Interviewer: The target is CcbP, a calcium-binding protein from Anabaena: MPRRVREDPAREDRILFEIVVDAYNETERAMSWYYYLQDKLKLPFTAKCRLPRAASPTTTHLEVVVLAMAPEDECMSEVHVIAKAGRSKLTVPLEQLECLSEDSESRQAVSDWHYWRARGYMY

The starting binder is a nanobody, numbered sequentially along its chain: EVQLQASGGGLVQAGGSLRLSCAASRSIKSFRSMGWYRQAPGKQRELVASISRFGTINYPDSVKGRFAISRDNAENTVYLQMNSLKPEDTAVYYCNTRLYGGSEFWGQGTQVTVSS

Co-folded model of the target and the binder:
């Protein structure tokens, strides 16, 4: 369960005035986030994927390559991406990924999404 | 980076019509909004029409009922249909777009001249 983080005024302003500014309902906010991330992420990029816990308290990371945003209809409750692990392609929640991109806009966009989720904000 | 190409301007008699086009260098489906502005000599640039990603459209009173903005995602193009043109509509018309995250891009203007 993600911990709530302190409010970050600069990030709050970016979210309010640059991401969700024209959205009036949950669907529109989901799509606003979708297109913000689609625009800002320089694809592909390398990431570490937090594997789901089975019965173990130890978190394991898998290195993946993020190839694309998942389709819009798979992002209506949270953002998903298509990632490659070896020869397999997976649909993975962006919340589970640590962005390793050298591109600063990509890192900021992923960080903005993580912040939104960590604050517990709802679409 | 977004490049916008405006076209369709020209000379028209009062009461006539023109259709402006604004073609984008990439998919417009992801744009937060697109709009048309105009600037006559010695005047400030003013909004003429805007359309948001979700279909909200705005017009100032000066053109409401005469101008219609629309978009075609498949052609990556936004249109401004201008009807019942008046000499006071004479201006350079610019299209613009705003992206999520605050980026804004402008096209080169196209001249519209309405003669009496």
């Amino acid at each position: 369960m993600p911990r709530r983080v302190r409010e970050d005024p600069a990030r709050e302003d970016r979210i309010l005035f640059e991401i969700v500014v024209d959205a009036y309902n949950e669907t529109e906010r989901a799509m606003s986030w979708y297109y913000y991330l689609q625009d800002k992420l320089k694809l592909p990029f390398t990431a570490k994927c937090r594997l789901p816990r089975a019965a173990s308290p130890t978190t394991t990371h898998l290195e993946v390559v993020v190839l694309a945003m998942a389709p819009e209809d798979e992002c209506m409750s949270e953002v998903h991406v298509i990632a490659k692990a070896g020869r397999s392609k997976l649909t993975v929640p962006l919340e589970q990924l640590e962005c390793l991109s050298e591109d600063s806009e990509s890192r900021q966009a992923v960080s903005d999404w993580h912040y939104w989720r960590a604050r517990g904000y709802m679409y | 980076e977004v490049q916008l190409q405006a076209s369709g301007g020209g000379l028209v008699q009062a009461g006539g019509s023109l259709r402006l086009s604004c073609a984008a260098s990439r998919s417009i489906k992801s744009f937060r909004s697109m709009g048309w502005y105009r600037q006559a000599p010695g005047k400030q640039r003013e909004l003429v029409a805007s359309i948001s990603r979700f279909g909200t459209i705005n017009y100032p009173d000066s053109v409401k009922g005469r101008f219609a903005i629309s978009r075609d995602n498949a052609e990556n193009t936004v249109y401004l249909q201008m009807n019942s043109l008046k000499p006071e509509d004479t201006a350079v018309y610019y299209c613009n777009t705003r992206l999520y995250g605050g980026s804004e891009f402008w096209g080169q203007g196209t001249q519209v001249t309405v003669s009496s």

Where do they meet?

Designer: On a largely helical, acidic surface. The binder's CDR1 reaches target Val21, Asp22, Tyr35 and Asp39, CDR2 meets Glu28, Met31 and Tyr35, and CDR3 lies against Glu18, Ile19, Ser32, Tyr35 and Tyr36. All structures and binding effects here are computed, not measured. Each step edits the template, meaning the best design so far.

Interviewer: The first step changes phenylalanine 54 to isoleucine and glycine 102 to arginine. Gain, loss or no change?

Designer: A large predicted loss, with no reliable pose. In CDR2, Phe54 rests on target Glu28 and Met31, while Gly102 in CDR3 grazes target Glu18. Losing the flat ring or crowding the loop could each be responsible.

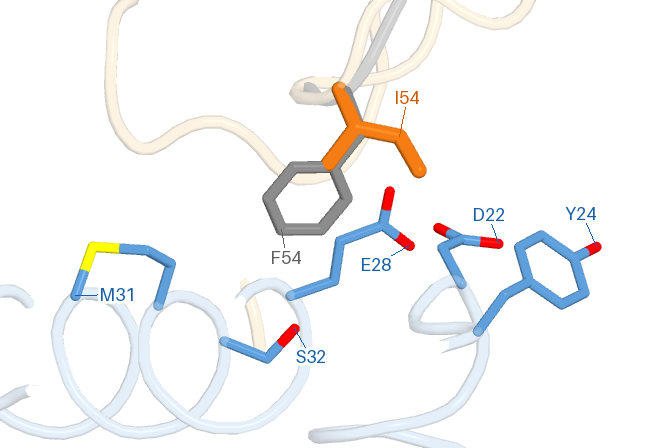
Phenylalanine 54 to isoleucine, overlaid on the earlier pose near target Glu28 and Met31, with the old side chain gray, the new orange and the target blue. In every panel, a dashed line is a polar contact in that particular model; the text follows the consensus of the predictions, so the two can differ.

Interviewer: How does arginine 32 to lysine, with leucine 99 to aspartate, stack up against the template?

Designer: Far behind in predicted binding, and its placement is uncertain. Arg32 in CDR1 packs against target Val21 and pairs with Asp22, which the shorter lysine may do less well. In CDR3, Leu99 skims target Glu18 and Asp39, both likely to repel an aspartate.

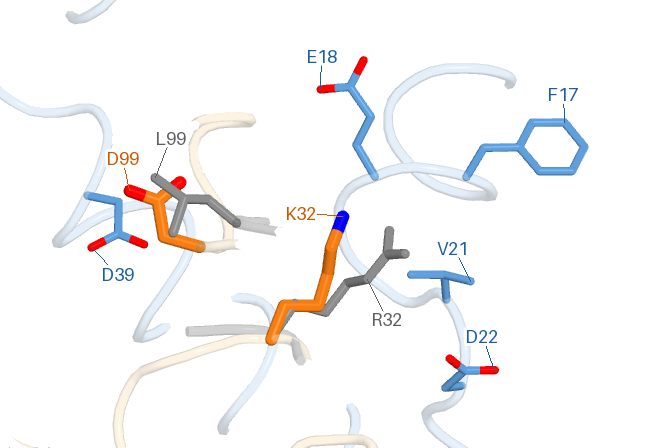
Arginine 32 to lysine and leucine 99 to aspartate, with target Glu18, Val21, Asp22 and Asp39.

Interviewer: Are serine 30 to asparagine and tyrosine 100 to histidine tolerated?

Designer: No, predicted affinity falls sharply and no convincing complex forms. Ser30 leans on target Tyr35, and Tyr100 fits against target Ile19, Ser32, Tyr35 and Tyr36. A smaller, more polar ring probably suits that mostly hydrophobic patch poorly, though asparagine may contribute.

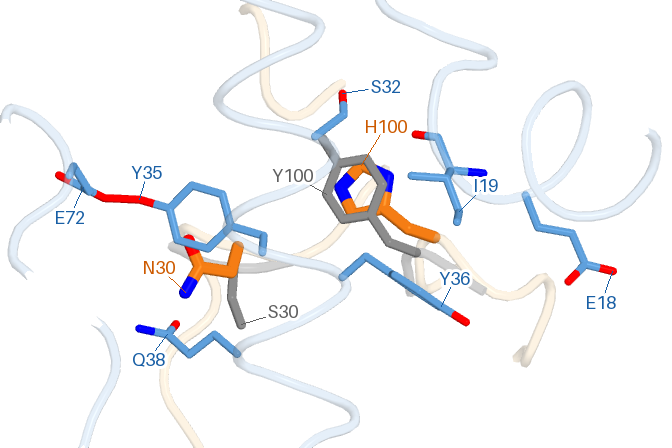
Serine 30 to asparagine and tyrosine 100 to histidine, overlaid on the earlier pose near target Ile19, Tyr35 and Tyr36.

Interviewer: Lysine 29 to isoleucine and glycine 101 to valine: gain, loss or no change?

Designer: A large computed loss, leaving no dependable pose. Lys29 brushes target Tyr35 and Glu72, and isoleucine removes a charge that complements the glutamate. Gly101 makes a backbone-to-backbone hydrogen bond with target Glu18, a close approach that a branched side chain might obstruct.

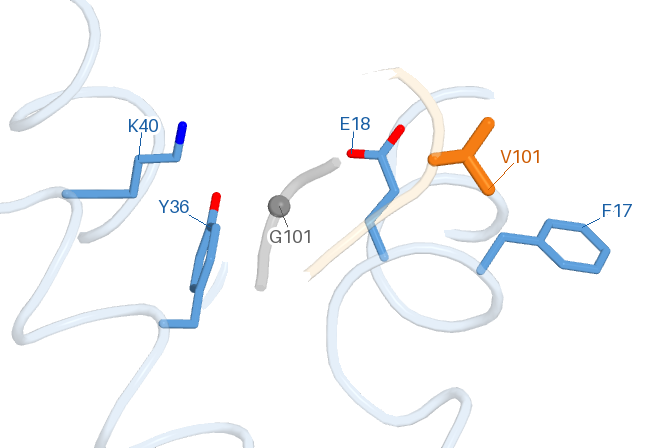
Glycine 101 to valine, overlaid on the earlier pose near target Glu18, Tyr36 and Lys40.

Interviewer: How does glycine 101 to alanine, with glycine 102 to valine, compare?

Designer: Far behind the template in the predictions, with no settled placement. Both glycines lie by target Glu18. Glycine permits backbone angles that other residues resist, so CDR3 may need one or both to make its hydrogen bond.

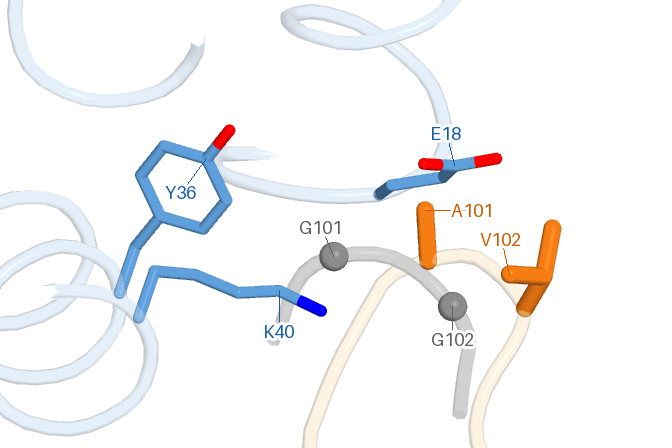
Glycine 101 to alanine and glycine 102 to valine, overlaid on the earlier pose near target Glu18 and Lys40.

Interviewer: Can the binder take phenylalanine 54 to leucine and tyrosine 100 to histidine without losing affinity?

Designer: No, modelled affinity drops steeply and the pose is unresolved. This replaces the ring on target Met31 and shrinks the one between target Ile19 and Tyr36. Both patches may want broad aromatic faces, but the edits cannot be separated.

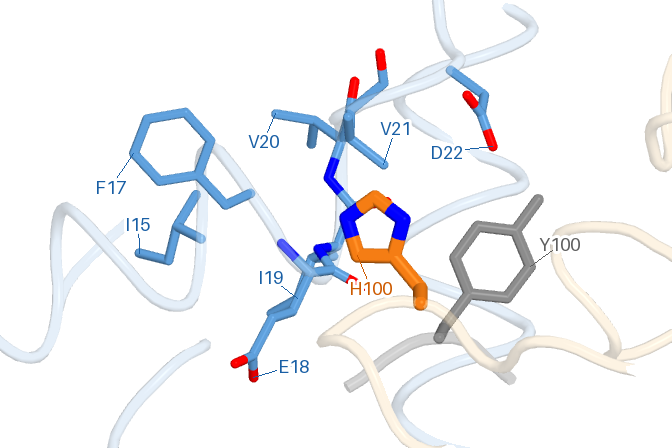
Tyrosine 100 to histidine, overlaid on the earlier pose near target Glu18, Ile19 and Val21.

Interviewer: Gain, loss or no change from serine 30 to proline and tyrosine 100 to phenylalanine?

Designer: A predicted gain, and this becomes the template. Pro30 still meets target Tyr35, and Phe100 keeps target Ile19, Ser32, Tyr35 and Tyr36. Unchanged partners leave the gain unexplained. Proline may stiffen CDR1, or dropping the hydroxyl may avoid burying a polar group.

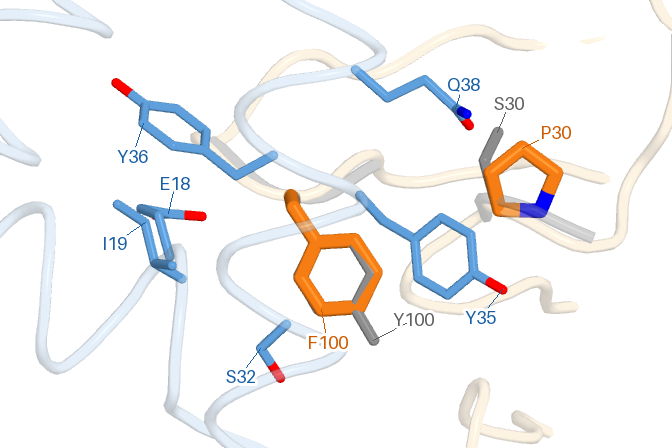
Serine 30 to proline and tyrosine 100 to phenylalanine, with target Ile19, Ser32, Tyr35 and Tyr36.

Interviewer: Where do arginine 26 to histidine and phenylalanine 100 to tyrosine leave the design?

Designer: Behind the template in computed binding. His26 in CDR1 loses arginine's salt bridge to target Asp39, and Tyr100 no longer packs against target Ile19. Binder Ser52 and Phe54 also let go of target Asp22, and binder Ser103 loses its hydrogen bond to target Lys40. Either edit could be loosening the fit.

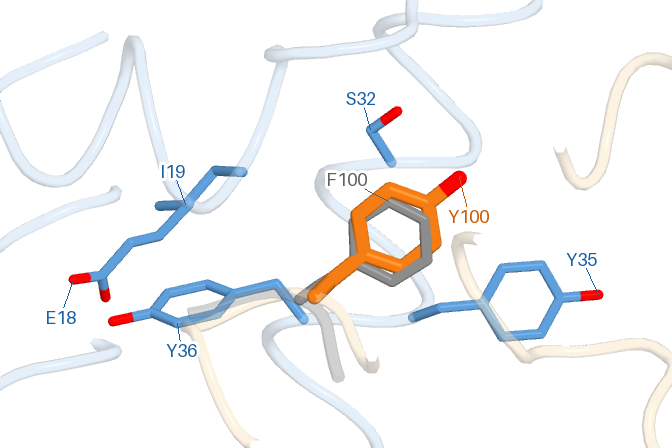
Phenylalanine 100 to tyrosine, with target Ile19, Ser32, Tyr35 and Tyr36.

Interviewer: Are lysine 29 to arginine and proline 30 to glutamine tolerated?

Designer: No, much of the predicted affinity goes, along with any trustworthy pose. Arginine keeps the positive charge near target Glu72, so size is a likelier problem, perhaps a long glutamine replacing the compact proline against target Tyr35.

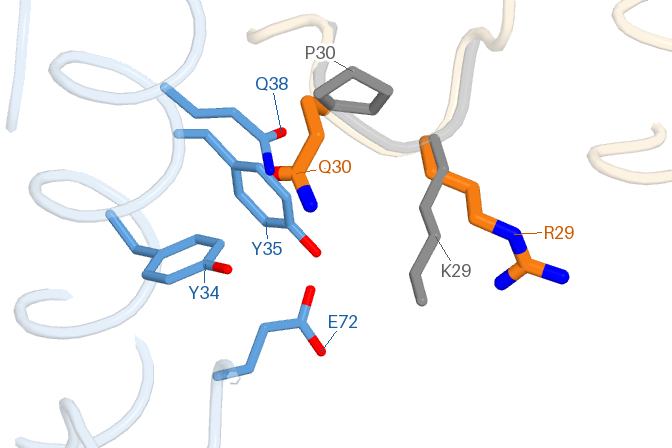
Lysine 29 to arginine and proline 30 to glutamine, overlaid on the earlier pose near target Tyr35 and Glu72.

Interviewer: Serine 52 to isoleucine with glycine 102 to arginine: gain, loss or neither?

Designer: A large modelled loss, without a credible complex. Ser52 in CDR2 touches target Asp22, whose charge isoleucine cannot complement. Arg102 appears in a second heavy loss, so bulk near target Glu18 is suspect, although it is never tested alone.

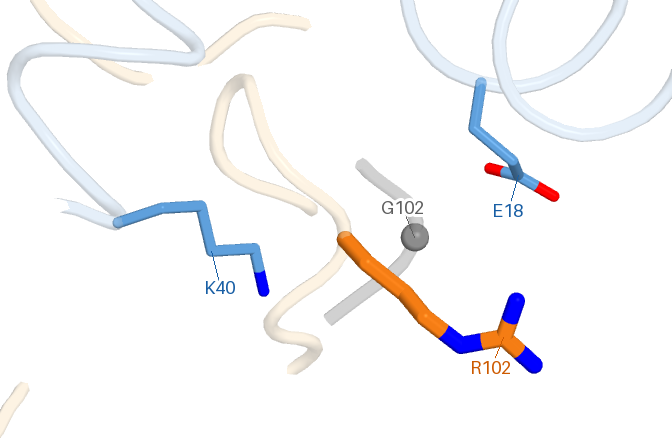
Glycine 102 to arginine, overlaid on the earlier pose near target Glu18 and Lys40.

Interviewer: How does serine 52 to lysine, with leucine 99 to methionine, stack up?

Designer: Ahead on predicted binding, so both edits carry forward. Lys52 keeps serine's contact with target Asp22 and adds a salt bridge. Flexible Met99 packs against target Asp39, which leucine only skims, and binder Arg32 gains packing on target Asp22. Charge pairing and closer fit could both help.

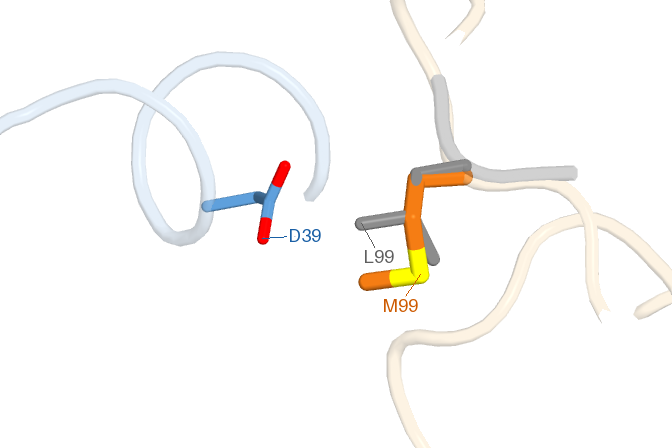
Leucine 99 to methionine, with target Asp39.

Interviewer: Is affinity preserved with proline 30 to serine and phenylalanine 31 to methionine?

Designer: No, it is predicted to fall heavily, and the binder shifts. Ser30 still touches target Tyr35, and neither residue at binder position 31 makes steady contact, so Phe31 may support CDR1 from within. Binder Lys52 and Arg53 gain salt bridges to target Glu28 and Glu72, but the Lys29 bridge to target Glu72 goes, as does packing on target Val21 and Asp22. New salt bridges need not mean a better design.

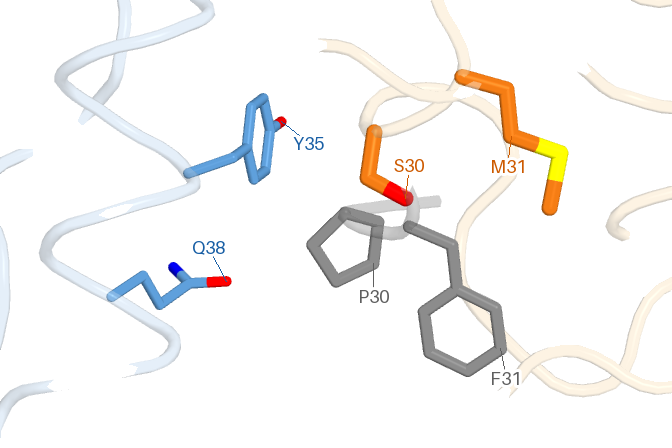
Proline 30 to serine and phenylalanine 31 to methionine, with target Tyr35 and Gln38.

Interviewer: Gain, loss or no change from proline 30 to serine and arginine 53 to alanine?

Designer: A computed gain, giving a new template. Ser30 stays on target Tyr35, but Ala53 in CDR2 gives up arginine's hydrogen bond and packing there, and binder Arg32 loses its packing on target Asp22. Those losses do not explain an improvement. Since serine is acceptable here, Met31 looks the likelier cause of the previous drop.

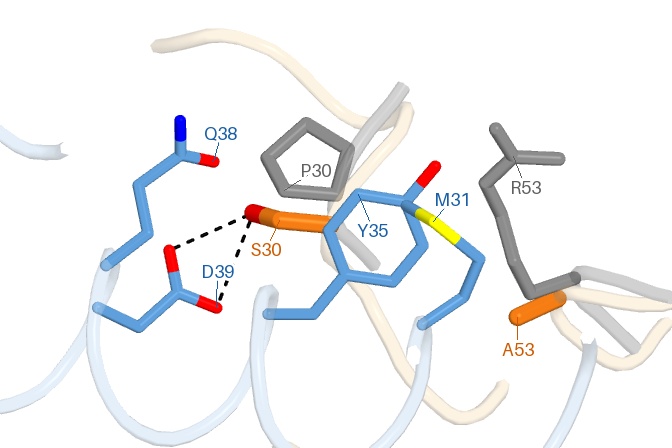
Proline 30 to serine and arginine 53 to alanine, with target Met31, Tyr35 and Gln38.

Interviewer: How does glycine 101 to tryptophan, with serine 103 to alanine, fare against the template?

Designer: Far behind by prediction, with no clear docking position. Tryptophan adds bulk where the CDR3 backbone meets target Glu18, and alanine lacks serine's hydroxyl for bonding to target Lys40. Both hydrogen bonds are plausibly at risk.

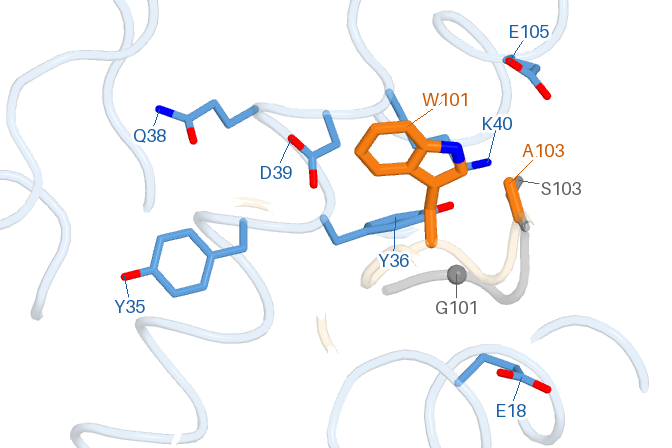
Glycine 101 to tryptophan and serine 103 to alanine, overlaid on the earlier pose near target Glu18 and Lys40.

Interviewer: Are phenylalanine 54 to glycine and phenylalanine 100 to tyrosine tolerated?

Designer: No, expected affinity is much lower and the binder sits differently. Phe54 covers target Asp22, Ala23, Glu28 and Met31, whereas glycine holds nothing steadily. Tyr100 trades target Ile19 for Asp39. Tyrosine fits the starting pose, so the missing ring at 54 probably drives the move.

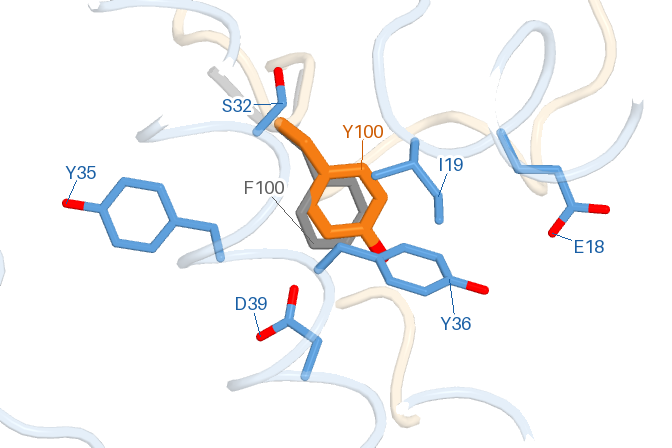
Phenylalanine 100 to tyrosine, with the old binder overlaid on the new pose near target Ile19, Tyr35 and Asp39.

Interviewer: Phenylalanine 54 to tyrosine and arginine 98 to tyrosine: gain, loss or no change?

Designer: A large predicted loss, and the complex is poorly defined. Tyr98 in CDR3 cannot reproduce arginine's salt bridge to target Glu18. Tyr54 keeps the ring but adds a hydroxyl that may not fit the patch around target Met31. Either could account for it.

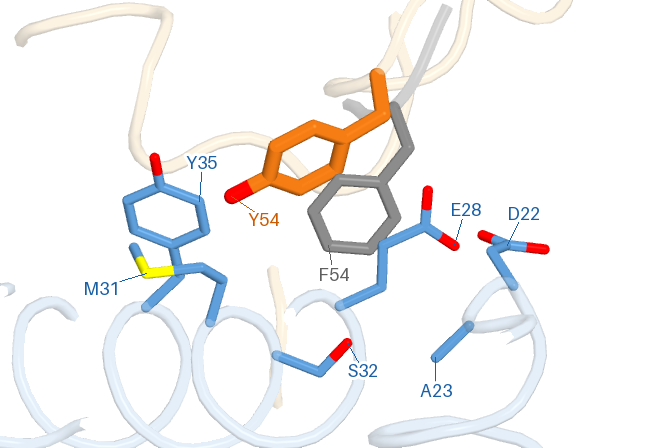
Phenylalanine 54 to tyrosine, overlaid on the earlier pose near target Asp22, Ala23, Glu28 and Met31.

Interviewer: Which design is best overall?

Designer: The template from step thirteen: EVQLQASGGGLVQAGGSLRLSCAASRSIKSFRSMGWYRQAPGKQRELVASIKAFGTINYPDSVKGRFAISRDNAENTVYLQMNSLKPEDTAVYYCNTRMFGGSEFWGQGTQVTVSS

It differs from the start by Lys52, Ala53, Met99 and Phe100. Its predicted binding is far better, and its modelled interface is confident.

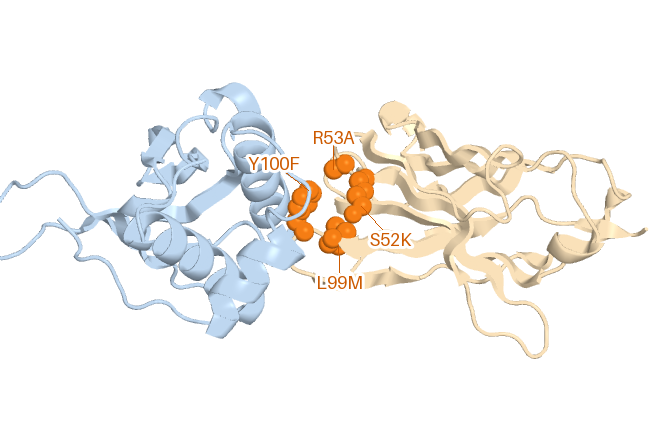
The final complex, target pale blue and binder pale orange, with side chains that differ from the start as orange spheres.

Interviewer: What does this target want from a binder?

Designer: The predictions favor two hydrophobic rings: binder Phe100 against target Ile19, Ser32, Tyr35 and Tyr36, and binder Phe54 across target Asp22, Ala23, Glu28 and Met31. Around them, they favor positive charges facing the target's acids: Arg32 to Glu18 and Asp22, Lys52 to Asp22, Arg98 to Glu18, and Lys29 to Glu72.

In CDR3, they favor Met99 against target Asp39, glycines at 101 and 102 beside target Glu18, and Ser103 bonding to target Lys40. Binder position 30 suits a compact serine or proline against target Tyr35, while position 53 can do without its arginine.

They disfavor replacing binder Phe54 or Phe31, histidine at 100, aspartate at 99, and side chains at either CDR3 glycine. Because the edits come in pairs, each of these preferences remains an inference.